# Editing a nanobody against a GYD family protein

The target is a GYD family protein from Cupriavidus sp. USMAHM13: MPTFIMLTRLNPDAVRSPSGLEQLEREAMKRVRQECPDVKWLNSYAVLGPCDYLDVFTASDIETAARVSTLIRTFGHAQTEIWTATEWDRFKEIVRTLPGPG

The starting nanobody, numbered sequentially along its chain: QVQLVESGGGLVQAGGSLRLSCAASGSLLGERYVGWYRQAPGKQREVVATSYLFRYTYYADSVKGRFTISRDNDKNTVDLQMNNLKPEDTADYYCRALRLGFAEDPADYWGQGTQVTVSS

Predicted complex (target, then binder):
């Protein structure tokens, strides 16, 4: 199953309200687990960059990843960005099958 | 699983200072949402100060400039420095920790509380 990275940035109003952060956890994340049960969550990180969260998950396709992202945007008072990712070992296999210069 | 234990409460005269400490055990506080809440007799529990992601800090208007929340991840504690205390600060003070993240089960932990009494 393909791997996705989801970057989430909280809206300013959510970060100024303790109830907003609680609602992200209780509303948005709960709904994602209910509506997208086939997603496997590998890692979750709080990050100190231009976003607030980085979640790594696998899902069957991009449509499922889009559903996850849309639920967070709808219920979490947040913006999301989805990256496709290839595990390092898988990437090394791809490289080994490419025509080499030598 | 996190266990939270508050300390540092007591009786103090108005204008005085106290430092509350909340020690966490069982798991690191890390990047968790942590905060101090209080409940005065006959009133609803209210947020006093919170800290999240080491960069989002909130203070209730009634305590701004007088109270400071701080975290010590090495000691796994969250503290509330309370200066210029007033009788209206009299309450039971509770520590709270909340984990946000898909790869962990959500958890909402509360301490048992520590009482602060500010005499006039």

Every structure and every effect on binding described here is a computed prediction, with nothing measured.

Trial 1. The first edit is tyrosine 52 to phenylalanine, in the binder's CDR2 loop. The tyrosine rests against the target's Leu21 and Tyr53, hydrogen bonding to the latter. Predicted binding is improved, and this variant becomes the template, the best design so far. Phe52 contacts target Leu10 and Leu21, while binder Phe102 picks up target Met6. Without its hydroxyl, the ring probably suits the greasy leucine patch better.

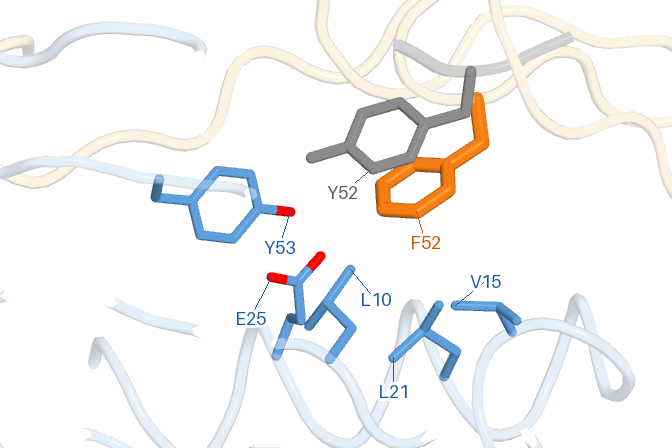
Tyrosine 52 to phenylalanine, with the old side chain gray, the new one orange, and target residues including Leu10, Leu21 and Tyr53 blue. Throughout, dashed lines are the polar contacts of just the one model drawn; a bond that most other predictions lack is treated as absent in the text.

Trial 2. Also in CDR2, tyrosine 56 to aspartate replaces a residue that touches target Val15 and hydrogen bonds to target Asp52. The variant is predicted to bind far worse. It has no reliable bound position, plausibly because the edit removes the ring and brings two negative charges together.

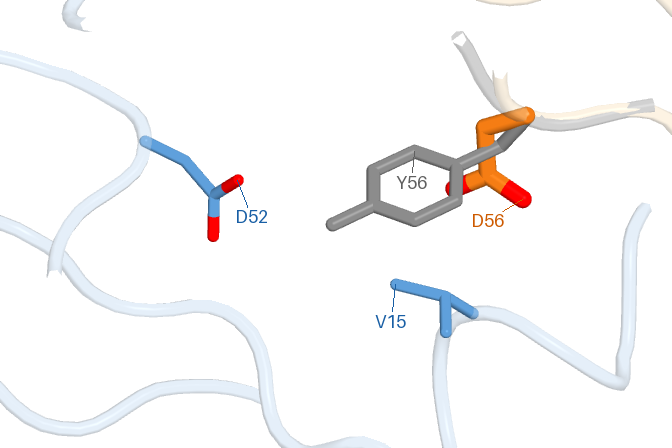
Tyrosine 56 to aspartate, overlaid on the template's pose beside target Val15 and Asp52.

Trial 3. Tyrosine 58 to tryptophan enlarges a CDR2 ring lying against the target's Arg16 and Pro18. The result is a poorer predicted binder. Tryptophan keeps both contacts and adds a hydrogen bond to the Arg16 backbone, so the contacts alone do not explain the loss.

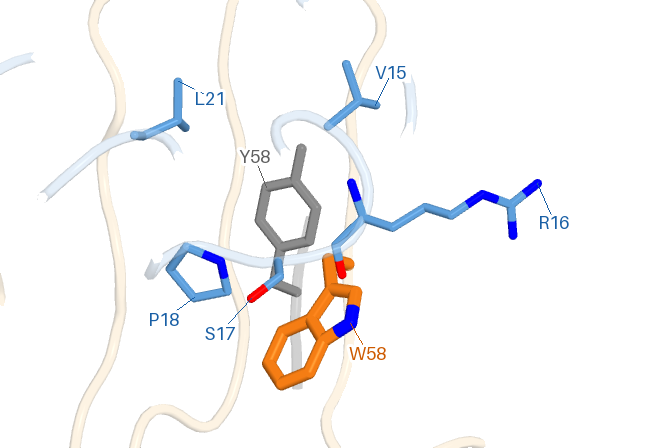
Tyrosine 58 to tryptophan, with target Arg16, Ser17 and Pro18.

Trial 4. In CDR3, aspartate 108 to asparagine neutralizes a side chain that forms a salt bridge with target Arg26. Predicted binding is essentially unchanged, and the template keeps its aspartate. Asparagine makes no lasting contact, which suggests that this bridge contributes little.

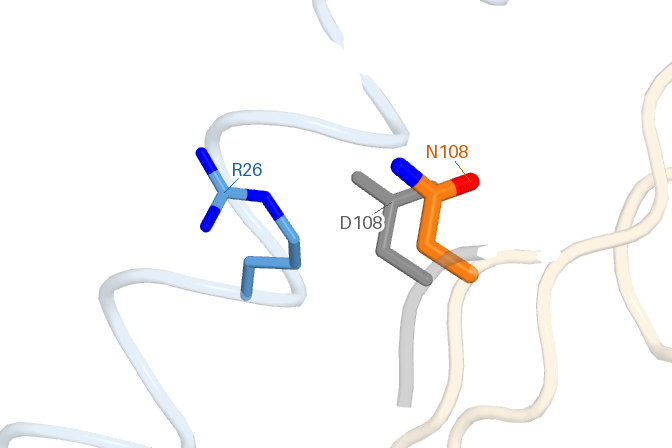
Aspartate 108 to asparagine, with target Arg26.

Trial 5. The edit is tyrosine 33 to glutamine, in CDR1, where the ring lies along the target's Glu22 and Glu25 and hydrogen bonds to Glu25. Predicted binding is sharply reduced. No trustworthy complex emerges. Glutamine can still form hydrogen bonds, so the missing ingredient may be tyrosine's broad surface or its reach.

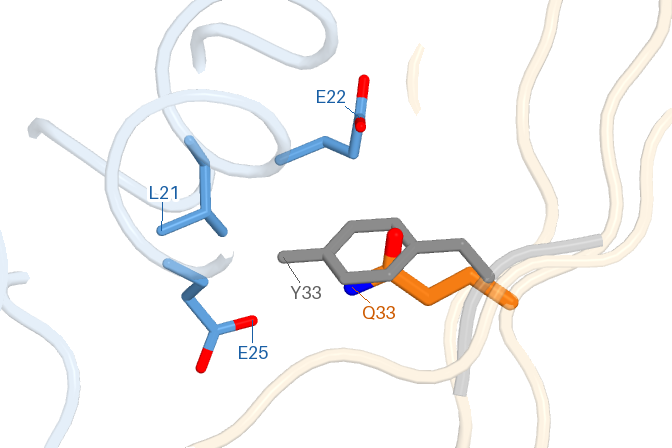
Tyrosine 33 to glutamine, overlaid on the template's pose beside target Leu21, Glu22 and Glu25.

Trial 6. Two edits come together: arginine 32 to tyrosine in CDR1 and phenylalanine 52 to tryptophan in CDR2. The arginine touches target Tyr53, and the phenylalanine touches target Leu10 and Leu21. This is a much poorer predicted binder, and its placement is uncertain. Either new ring could crowd the interface, but their effects cannot be separated.

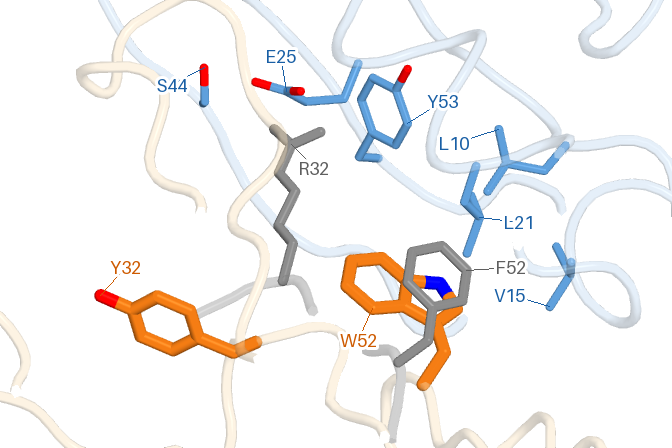
Arginine 32 to tyrosine and phenylalanine 52 to tryptophan, with target Leu10, Leu21, Ser44 and Tyr53.

Trial 7. Leucine 100 to tyrosine alters a CDR3 residue nestled against the target's Arg26 and Met29. The design is predicted to bind much worse and finds no convincing fit. A compact hydrophobic side chain may suit the methionine and the arginine's carbon stem better than a long, polar-tipped ring does.

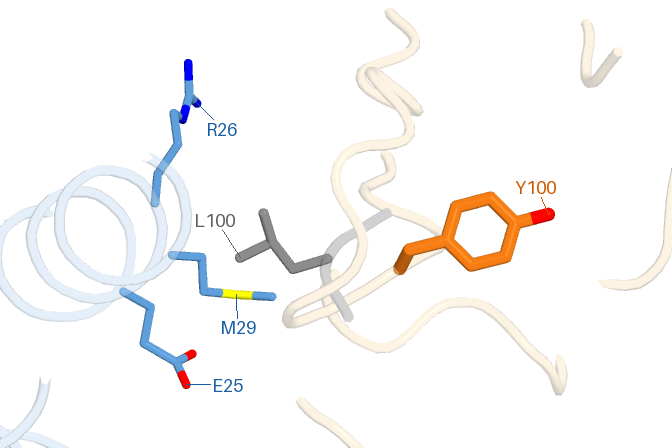
Leucine 100 to tyrosine, overlaid on the template's pose beside target Glu25, Arg26 and Met29.

Trial 8. Nearby in CDR3, leucine 98 to glutamine changes a side chain that leans on target Glu22. Predicted binding is greatly reduced, leaving the bound arrangement in doubt. Even glutamate has nonpolar carbons to cover, and leucine probably does that better than a polar amide.

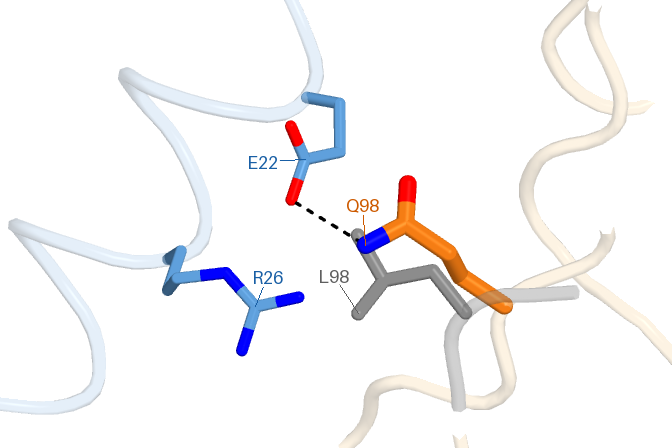
Leucine 98 to glutamine, with target Glu22 and Arg26.

Trial 9. Leucine 100 to arginine puts a charge at the CDR3 contact with target Arg26 and Met29. The variant is a far poorer predicted binder, without a dependable docking position. Repulsion from Arg26 may contribute, though the similar result with tyrosine points to a shared problem of length and polarity.

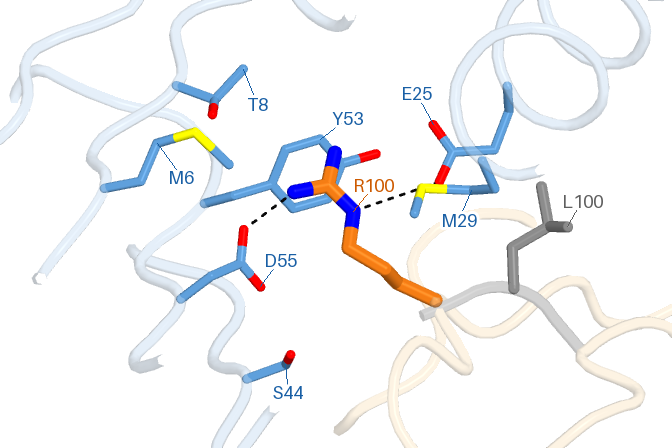
Leucine 100 to arginine, with target residues including Glu25, Met29 and Asp55.

Trial 10. Glycine 101 to threonine adds a side chain where the CDR3 backbone hydrogen bonds to target Arg33. This design is predicted to bind better and becomes the template. Threonine keeps that bond and touches target Ser44. Elsewhere, binder Leu98 reaches target Arg26, while binder Glu104 loses its backbone bond to Arg33. The gain may come from added packing or from a less flexible loop.

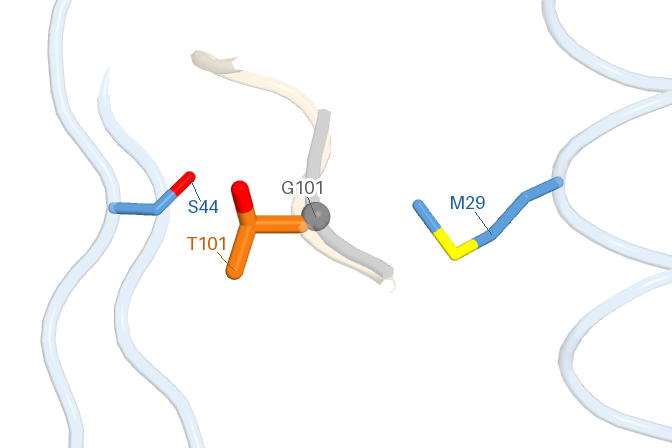
Glycine 101 to threonine, with target Met29 and Ser44.

Trial 11. Tyrosine 33 to lysine places a positive charge where the CDR1 ring meets target Glu22 and hydrogen bonds to target Glu25. Predicted binding is reduced by a wide margin, and the nanobody cannot be placed with confidence. A complementary charge apparently does not make up for the ring.

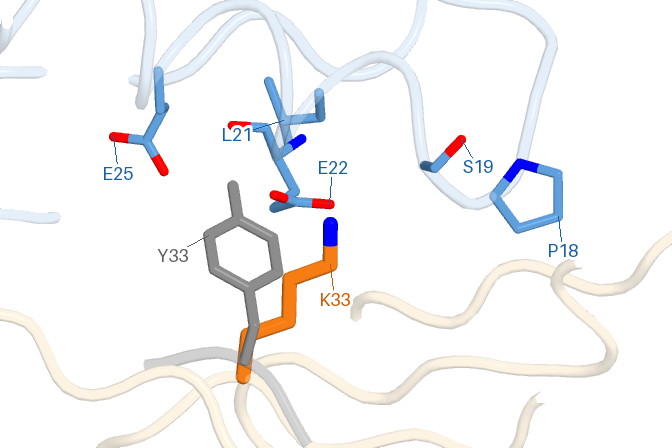
Tyrosine 33 to lysine, overlaid on the template's pose beside target Leu21, Glu22 and Glu25.

Trial 12. Tyrosine 59 to threonine shrinks a CDR2 residue that only grazes target Pro18. Predicted binding stays about the same, so the edit is not kept. Threonine has no consistent target contact, as might be expected at the rim of the interface.

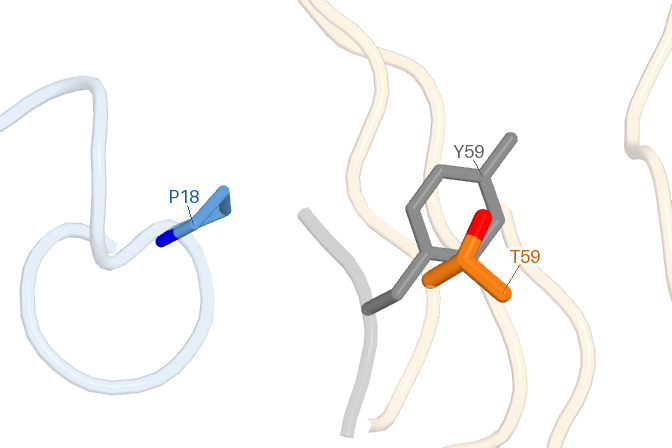
Tyrosine 59 to threonine, with target Pro18.

Trial 13. The edit is tyrosine 56 to arginine, at a CDR2 position that touches target Pro12 in the current template. The variant is predicted to bind far worse, with no well-defined complex. Since both charges fare badly here, the site probably favors an uncharged ring.

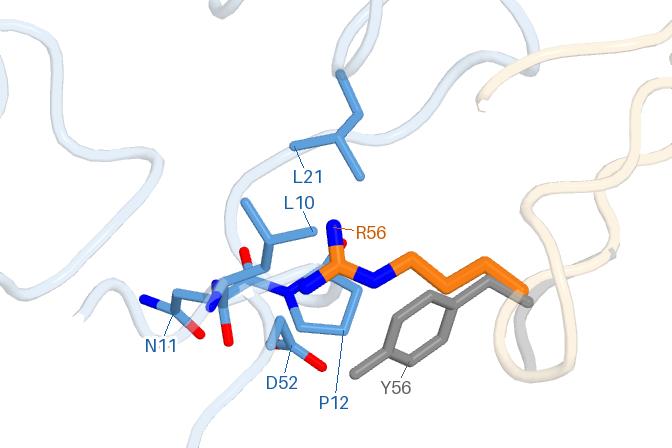
Tyrosine 56 to arginine, overlaid on the template's pose beside target Leu10, Pro12 and Asp52.

Trial 14. Phenylalanine 102 to methionine swaps a CDR3 ring surrounded by the target's Met6, Met29, Val32, Trp41, Asp55 and Ile72. The residue's backbone also hydrogen bonds to target Arg33 and Ser44. Predicted binding is roughly unchanged, and the template retains phenylalanine. Methionine preserves the backbone bonds and the contacts with Met29, Trp41 and Asp55, while binder Arg32 gains a hydrogen bond to target Tyr53. This largely greasy pocket seems to accept a flexible hydrophobic chain as well as a ring.

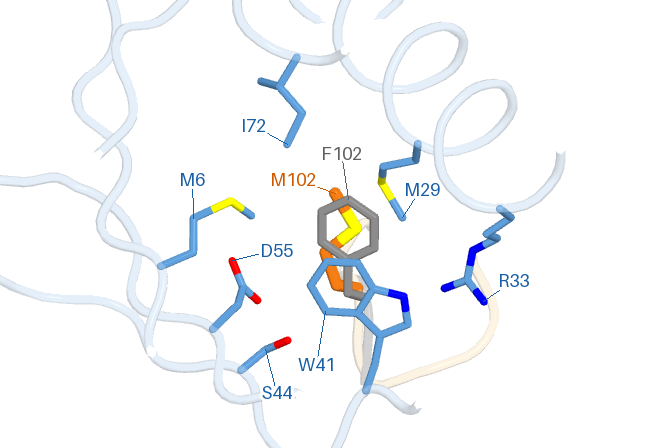
Phenylalanine 102 to methionine, with target Met6, Met29, Trp41, Asp55 and Ile72.

Trial 15. CDR3 receives two edits, arginine 96 to lysine and aspartate 105 to glutamate. The arginine forms a salt bridge with target Glu22 but sits near the positive target Arg26, and the aspartate has no stable partner. Together they give a better predicted binder, and both enter the template. Lys96 has the same charged neighbors, while Glu105 forms a salt bridge with target Arg33, probably thanks to its extra length. Other contacts shift: binder Arg32 bonds to target Ser44, binder Tyr33 reaches target Leu21, and binder residues 101 to 103 lose some contacts. This trial cannot credit either edit alone.

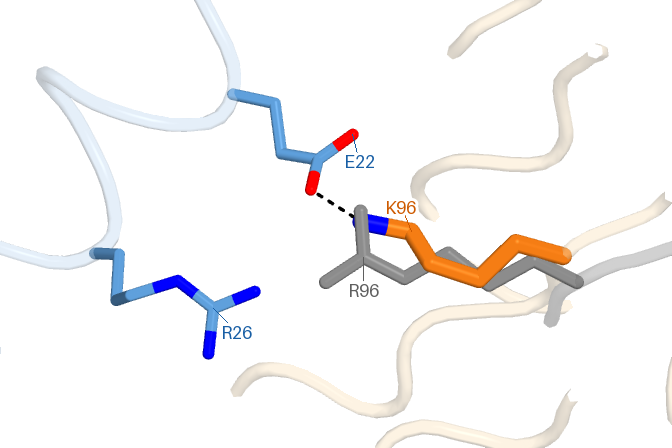
Arginine 96 to lysine, with target Glu22 and Arg26.

Trial 16. In CDR1, glutamate 31 to alanine accompanies tyrosine 33 to lysine. The glutamate has no regular contact, whereas the tyrosine touches target Leu21, Glu22 and Glu25 and hydrogen bonds to Glu25. Predicted binding is reduced. Ala31 stays unengaged, and Lys33 forms a salt bridge with Glu22 and a hydrogen bond to the backbone of target Pro18. Binder Arg32 loses its bond to target Ser44. The paired edits blur the cause, but losing the ring would fit the earlier results at position 33.

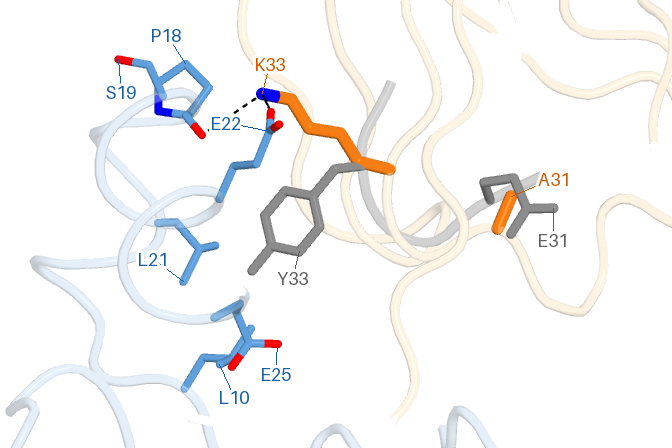
Glutamate 31 to alanine and tyrosine 33 to lysine, with target Pro18, Leu21, Glu22 and Glu25.

Trial 17. Tyrosine 58 to leucine replaces a CDR2 residue that rests on target Pro18 and hydrogen bonds to the backbone of target Ser17. Predicted binding is improved, and the edit joins the template. Leucine keeps only the Pro18 contact, but binder Val47 now touches target Ser19, and binder Thr50 and Arg55 gain hydrogen bonds to the target backbone at Pro18 and Gly49, respectively. Given the result with tryptophan, a smaller side chain may let its neighbors settle closer.

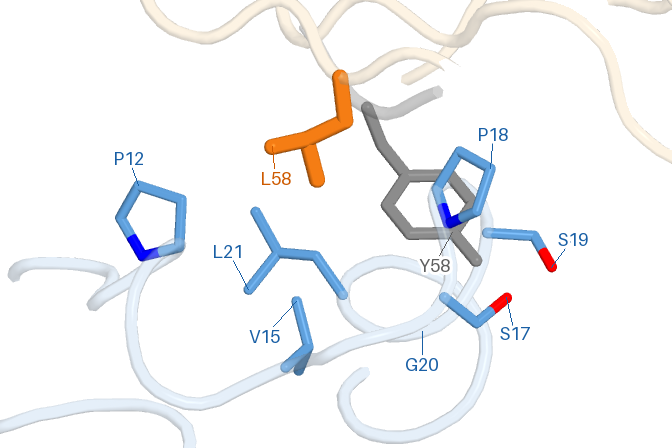
Tyrosine 58 to leucine, with target Ser17, Pro18 and Ser19.

Trial 18. Lysine 96 to arginine restores the original CDR3 residue where lysine pairs with target Glu22, near target Arg26. The variant is predicted to bind worse, so lysine stays. Arginine keeps the salt bridge, and binder residues 101 to 103 regain contacts, but binder Arg32, Tyr33 and Thr50 lose interactions with target Ser44, Leu21 and Pro18, respectively. This single edit isolates a preference for lysine, perhaps because arginine's broader tip shifts how the nanobody sits.

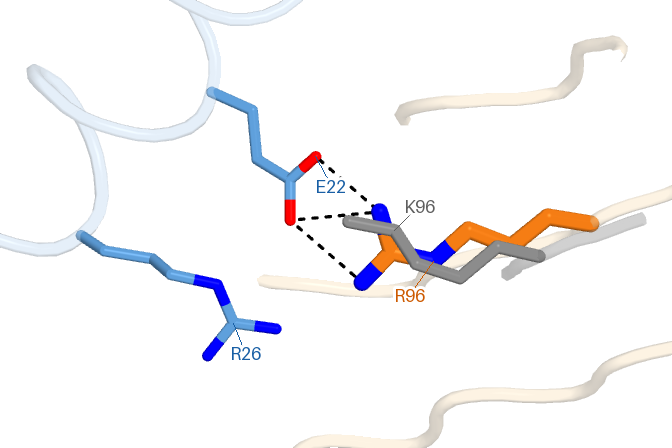
Lysine 96 to arginine, with target Glu22 and Arg26.

The best design is the template from trial 17, which carries Phe52, Leu58, Lys96, Thr101 and Glu105. It is predicted to bind far better than the starting nanobody, and its interface is modelled with confidence.

Its sequence is: QVQLVESGGGLVQAGGSLRLSCAASGSLLGERYVGWYRQAPGKQREVVATSFLFRYTLYADSVKGRFTISRDNDKNTVDLQMNNLKPEDTADYYCKALRLTFAEEPADYWGQGTQVTVSS

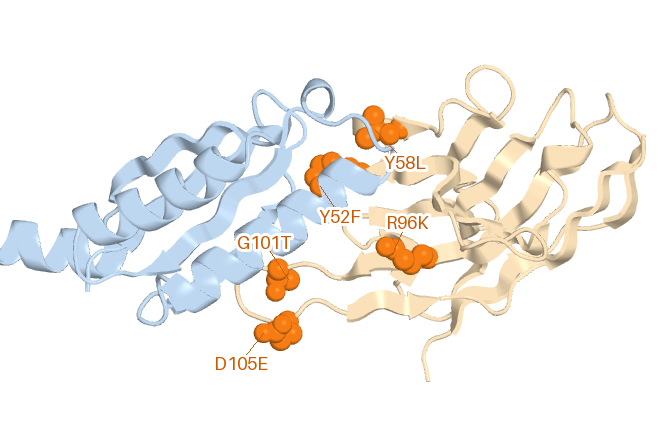
The final complex, with the target pale blue, the binder pale orange and the side chains that differ from the start as orange spheres.

For this target, the predictions favor well-fitted, uncharged side chains at the main contacts. The binder's Tyr33 lies across target Leu21, Glu22 and Glu25, and its Tyr56 meets target Leu10, Pro12 and Asp52. Binder Leu98 and Leu100 cover the target helix from Glu22 to Met29. Phenylalanine is preferred at binder position 52, leucine over larger rings at 58, and threonine over glycine at 101, while 102 takes either phenylalanine or methionine.

Among the binder's charges, the predictions favor lysine at 96, facing target Glu22. Glutamate at 105 reaches target Arg33, though its separate value is untested, and positions 59 and 108 tolerate the edits tried. The changes to avoid are trading Tyr33, Tyr56, Leu98 or Leu100 for more polar or charged residues, even with an opposite charge nearby on the target, and adding bulk at 58 or 100.